Side-chain replacements in an antibody against a YozE SAM-like fold

The surface covered by this antibody Fv lay on a YozE SAM-like fold from Sphingomonadaceae. It comprised a short loop bearing an arginine, followed by a helix displaying a tryptophan among acidic side chains.

Target: MMANVADQSTAVDEAFGTWLVKQDGRGGLIGNLATALKADRTFPRAADPEGVRKFMGDRRAGGDDWEALEDAELEWRCY

Starting antibody: VH: QVQLVQSGAEVKKPGASVKVSCKAFGYTFTDYLIHWVRQAPGQGLEWVGWIDPENGDTNYAQKFQGRVTMTRDTSISTAYMELSRLRSDDTAVYYCARSTKEGDELDIWGQGTMVTVSS VL: DIQMTQSPSSVSASVGDRVTIACRASESVRYNLNWYQQRPGKAPQLLIYAVTFVESGVPSRFSGSGSGTDFTLTINSLQPEDFATYYCQQDKNGRVTFGGGTKLEIK

This is the structural model for those sequences.
């Protein structure tokens, strides 16, 4: 199904950071990342993917977290 | 400041065991994994395994299963690696190093402990 | 476990040269690739983590690139203190494998 440019009506209406921390119960690498980010009071929940990437880089995130972030962004965008 | 300080050099005979210590300073010991990595003279780096000091969980390289035991004492922020049934090709410098629990990049290394196994 | 192959095993270069060191994984490691420098008689030091991120205090002439199975460490404008052995390391699935190392000799 093709949505027009103005009608991306799923996870895009919710900020990526806000959506991501809600994934803490799902398990796997995304679940682990979400749990860690949810516990961090400094995490920018209103951030887009670039803001989250900056936060992760500033926190010296390892390879598992970068894999999780890439997969999570794809999932968030495909809603 | 963050550092790992290891016990001194050991000389052992084949068939003996060795226990190397690694004391952590300047950070919360239980927040990070402790890895052990060895290097035979003139050779590359070889991963032995890690321990999670918080709960004592371990993960060993297949080559060392059955011969290595990693333990820790959280009251003194110290990790240990014991290698049993030593043979001459276990002669190496043994390093401890830490990583986060979400990745295994080794950002702080101990100074190394030379273990020599000779008849 | 995932095998890591480094090339070349040794390289000679002059101060000011650009040097590249290759690392290949036996299967995809995605972002789980790190680089270390080991000077003679010293413990290894982390240079690059998660493929491209430069560790604090590491000179900007060091950079990492690559994806999947093929990775490169680049040293731009080689300095005398860069004489060392370099190791790649994968850390996927909570297990660690090092490459065989590349010895960099300054002409």

Residues were numbered sequentially along each chain. All structures and effects on binding described here were inferred by computation, not observed in experiments. Each candidate was made from, and compared with, the best design so far, called the template.

With methionine in place of light-chain Tyr31, predicted binding deteriorated. The tyrosine had rested against target Gly63, Trp66, Glu67 and Glu70 and hydrogen-bonded to Glu70. The candidate could not be placed reliably, perhaps because methionine offered neither a broad ring nor a hydroxyl.

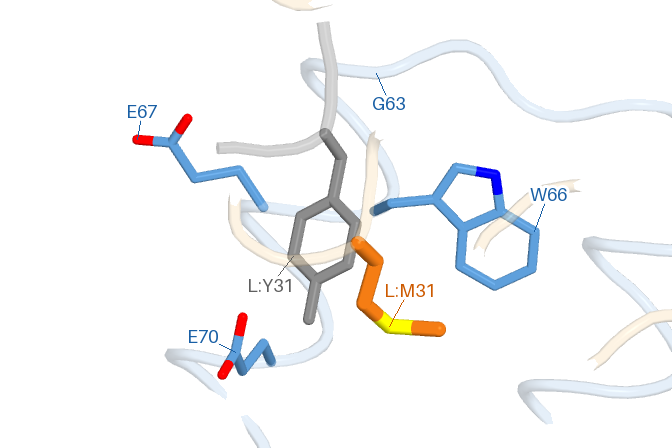
Methionine (orange, new) in place of light-chain Tyr31 (gray, old), with target Gly63, Trp66, Glu67 and Glu70 in blue. These views use one predicted model apiece and draw its polar contacts as dashes; the text follows the consensus of the predictions, so the two can differ.

With phenylalanine in place of light-chain Tyr49, the target was expected to be bound about as well as by the template. Either ring lay against target Arg60, suggesting that the hydroxyl was dispensable. Light-chain Lys92 gained a salt bridge to target Glu67, but the template was kept.

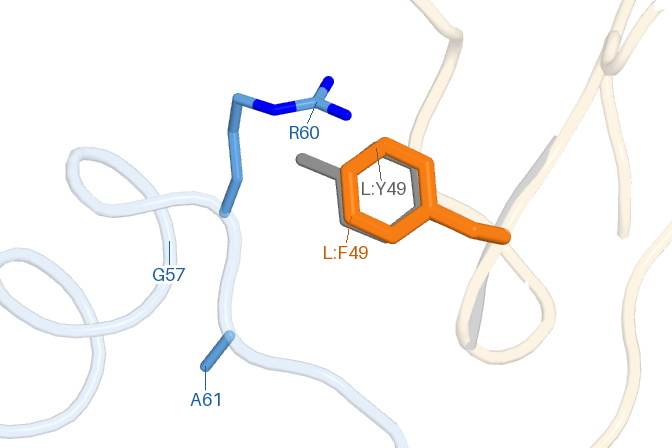
Phenylalanine in place of light-chain Tyr49, with target Gly57, Arg60 and Ala61.

Methionine in place of light-chain Phe53 left modelled binding about where it was. Packing against target Trp66 gave way to a glancing contact with Gly57, so that aromatic pairing appeared to contribute little. The template stood.

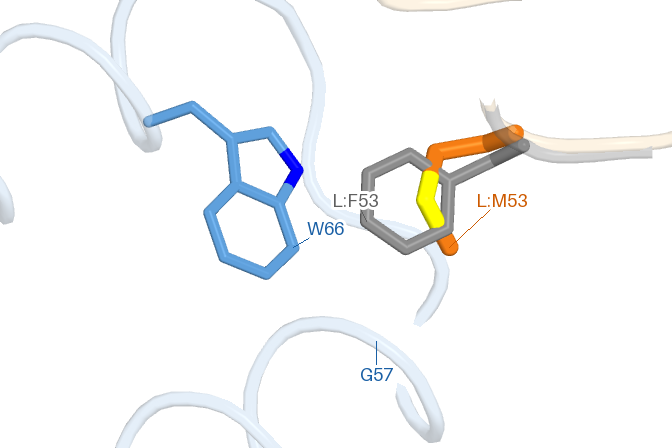
Methionine in place of light-chain Phe53, with target Gly57 and Trp66.

The next candidate had asparagine in place of heavy-chain Leu33 and serine in place of light-chain Lys92. Its predicted affinity was lowered. The leucine had made no lasting target contact, and the lysine had only grazed target Glu67. These contacts did not explain the loss, and no dependable complex emerged.

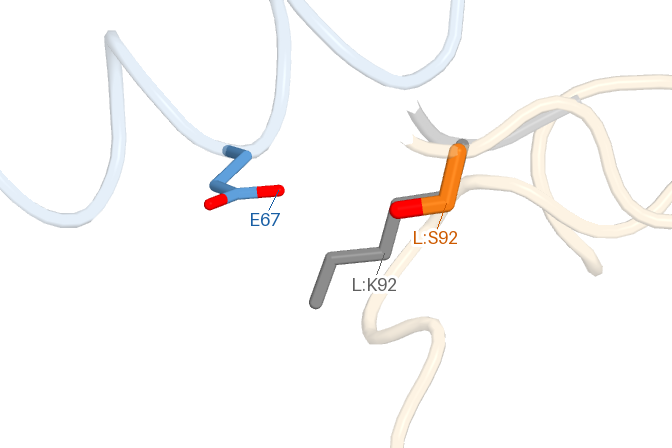
Serine in place of light-chain Lys92, with target Glu67.

With serine in place of heavy-chain Lys101 and aspartate in place of heavy-chain Glu102, computed binding improved. Position 101 made no steady contact in either form. The glutamate had brushed target Asp64 and Asp65, whereas the aspartate pressed against Asp65 despite their like charges, which hardly explained a gain. The salt bridge from light-chain Lys92 to target Glu67 also appeared, although it had earlier come without benefit. Both replacements entered the template.

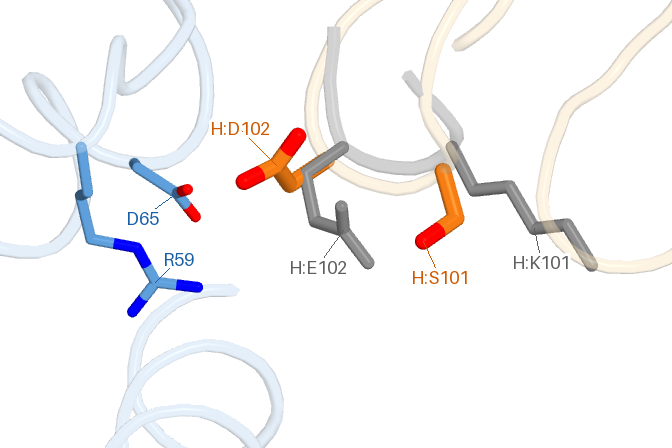
Serine and aspartate in place of heavy-chain Lys101 and Glu102, with target Arg59 and Asp65.

With histidine in place of heavy-chain Asp102 and threonine in place of light-chain Tyr31, the target was predicted to be bound far worse than by the template. No trustworthy pose was found. Threonine was probably too small to span the target helix from Gly63 to Glu70 as tyrosine had, but its effect could not be separated from the histidine's.

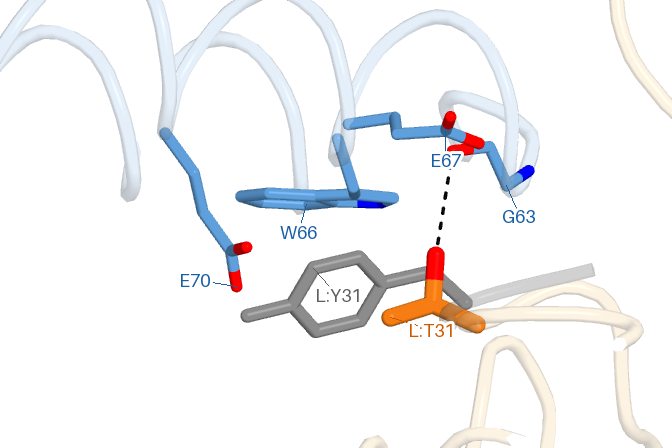
Threonine in place of light-chain Tyr31, with target Gly63, Trp66, Glu67 and Glu70.

Asparagine in place of heavy-chain Asp102, together with glutamate in place of light-chain Tyr49, shifted predicted binding sharply for the worse. One replacement removed a negative charge beside target Asp65, and the other removed the ring against target Arg60. Both might have seemed electrostatically attractive, yet the candidate had no reliable placement. Lost ring packing was a plausible but unproven cause.

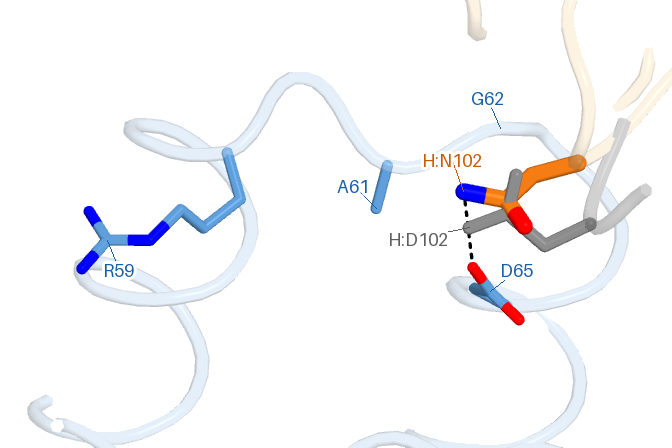
Asparagine in place of heavy-chain Asp102, with target Arg59, Ala61, Gly62 and Asp65.

Another candidate carried methionine in place of heavy-chain Glu105. Relative to the template, its computed affinity was raised. Both side chains only skimmed target Arg60 and Gly62, so the contacts gave no clear reason, though shedding a negative charge near an acidic surface may have helped. The methionine was carried forward.

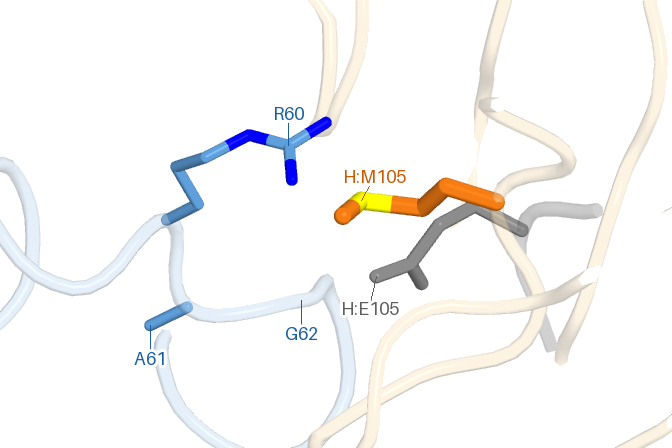
Methionine in place of heavy-chain Glu105, with target Arg60, Ala61 and Gly62.

With alanine in place of light-chain Val51, predicted binding remained comparable. Neither residue engaged the target steadily. Nearby, light-chain Asn32 gained a hydrogen bond to the backbone of target Asp64, and light-chain Ala50 settled against target Gly62, without evident benefit. The template kept its valine.

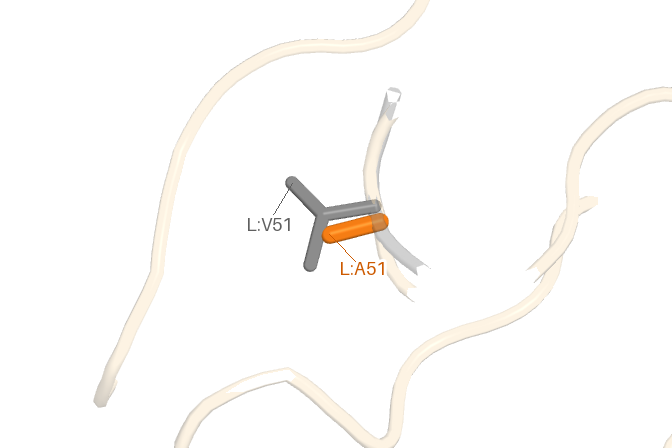
Alanine in place of light-chain Val51, with no target residue close enough to be drawn.

With leucine in place of light-chain Asn32 and methionine in place of light-chain Phe53, the target was expected to be bound much more weakly. The pose became uncertain. Since the methionine alone had been tolerated in an earlier template, suspicion fell on the leucine. Asparagine had fitted against target Gly63 and hydrogen-bonded to Asp64, a bond that a hydrocarbon side chain could not supply.

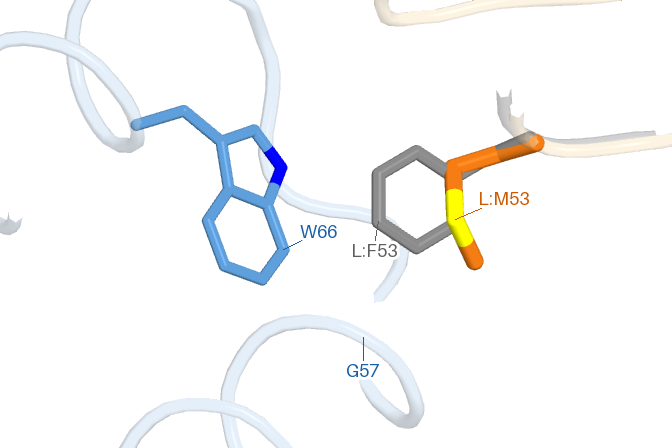
Methionine in place of light-chain Phe53, with target Gly57 and Trp66, the candidate overlaid on the template's pose.

Tryptophan in place of heavy-chain Asp102, combined with serine in place of heavy-chain Asp107, shifted modelled binding unfavorably. The tryptophan spread over target Leu37, Phe55, Arg59, Ala61 and Asp65, and its backbone hydrogen-bonded to that of Gly62. Meanwhile, the salt bridge from heavy-chain Asp107 to target Arg60 was lost. The added packing may have failed to repay that loss, or the bulky ring may have carried its own cost.

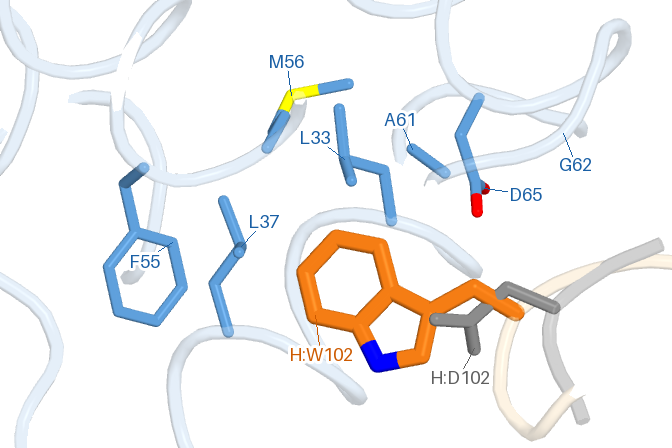
Tryptophan in place of heavy-chain Asp102, with target residues including Leu37, Phe55, Ala61, Gly62 and Asp65.

Next came proline in place of heavy-chain Thr100 and glutamate in place of heavy-chain Asp102. Predicted affinity was raised. The threonine's faint contact with target Arg60 disappeared, and position 102 withdrew from target Ala61 and the like-charged Asp65, merely brushing Asp64. The new bonds arose next door: the backbone of heavy-chain Gly103 hydrogen-bonded to those of target Gly63 and Asp64, and heavy-chain Asp104 bonded to the backbone of target Gly62. Together, the rigid proline and longer acid may have repositioned the loop. This candidate became the template.

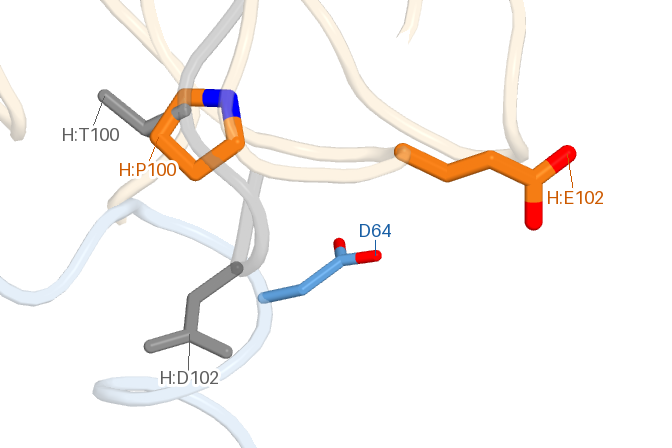
Proline and glutamate in place of heavy-chain Thr100 and Asp102, with target Asp64, the old binder overlaid on the new pose.

With asparagine in place of light-chain Tyr31 and histidine in place of light-chain Tyr49, computed binding deteriorated. Histidine stayed against target Arg60 and added a hydrogen bond to the backbone of Ala61. Asparagine kept the contact with target Trp66 and the hydrogen bond to Glu70, but lost the packing against Gly63, Glu67 and Glu70. Although neither replacement was isolated, this suggested that the tyrosine's breadth mattered at position 31.

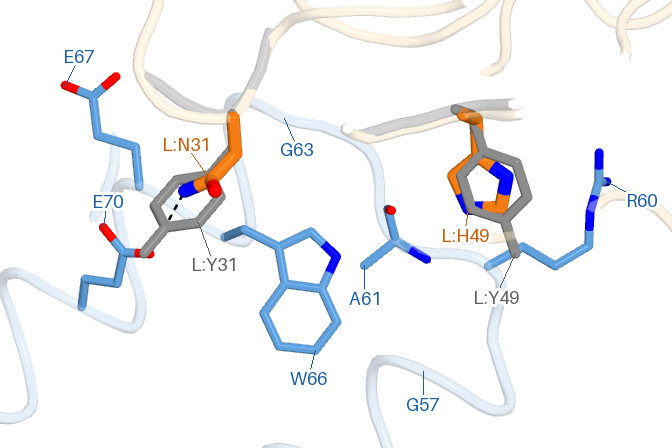
Asparagine and histidine in place of light-chain Tyr31 and Tyr49, with target residues including Arg60, Ala61, Trp66 and Glu70.

With aspartate in place of heavy-chain Glu102 and serine in place of light-chain Asp91, the target was predicted to be bound about as well as before. The new aspartate brought a like charge near target Asp64, while the serine removed an acid that had grazed it. Heavy-chain Gly103 lost its backbone bonds, but heavy-chain Asp104 no longer lay close to target Asp65, and light-chain Asn32 bonded to the backbone of target Asp64. These changes may have offset one another, and the template was retained.

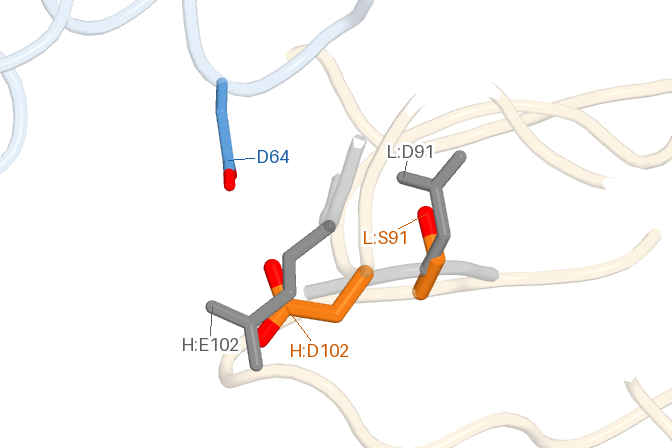
Aspartate in place of heavy-chain Glu102 and serine in place of light-chain Asp91, with target Asp64.

Glycine in place of light-chain Arg30, with serine in place of light-chain Asp91, produced a large unfavorable shift in predicted binding. The arginine's salt bridges to target Glu67, Glu70 and Asp71 vanished, as did the hydrogen bonds from heavy-chain Gly103 and Asp104 to the target backbone. Because the serine had been tolerated in the preceding candidate, the missing arginine was the likelier cause.

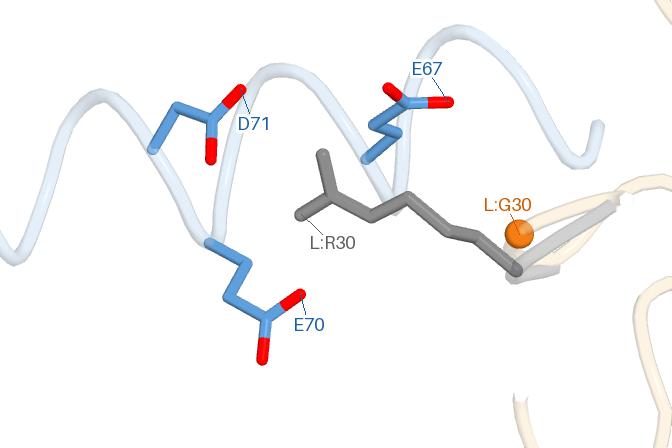
Glycine in place of light-chain Arg30, with target Glu67, Glu70 and Asp71.

The best design therefore carried heavy-chain Pro100, Ser101 and Met105, with heavy-chain Glu102 restored and the light chain unchanged. It was predicted to bind far better than the starting antibody, and its interface was modelled with moderate confidence.

Final antibody: VH: QVQLVQSGAEVKKPGASVKVSCKAFGYTFTDYLIHWVRQAPGQGLEWVGWIDPENGDTNYAQKFQGRVTMTRDTSISTAYMELSRLRSDDTAVYYCARSPSEGDMLDIWGQGTMVTVSS VL: DIQMTQSPSSVSASVGDRVTIACRASESVRYNLNWYQQRPGKAPQLLIYAVTFVESGVPSRFSGSGSGTDFTLTINSLQPEDFATYYCQQDKNGRVTFGGGTKLEIK

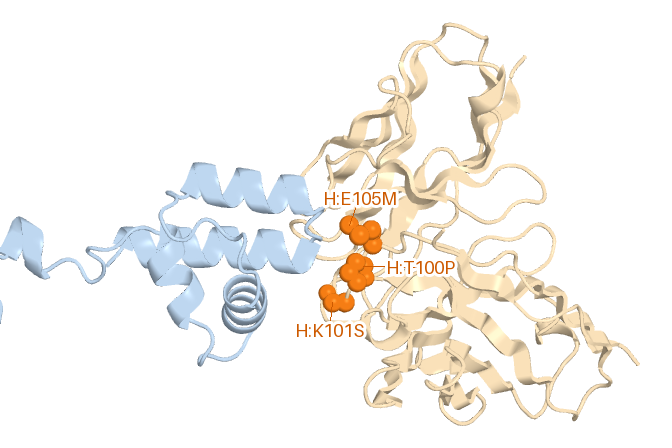
The final complex, with the target pale blue, the antibody pale orange and the side chains that differ from the start as orange spheres.

Overall, the predictions favored a light chain that met the target's acidic helix with a positive arginine at position 30, a broad, hydrogen-bonding tyrosine at 31 and a small polar amide at 32. Around target Arg60, they favored an aromatic ring at light-chain 49, accompanied by salt bridges from heavy-chain Asp107 and light-chain Glu55, the latter never varied. Light-chain 51 and 53 tolerated the replacements tried. In the heavy-chain loop, the preferred combination was proline at 100, serine at 101, an acid at 102 and uncharged methionine at 105, with Gly103 and Asp104 reaching the target backbone. The predictions disfavored candidates that stripped away the salt bridges, gave up the ring at light-chain 31 or 49, or put a hydrophobic side chain at light-chain 32.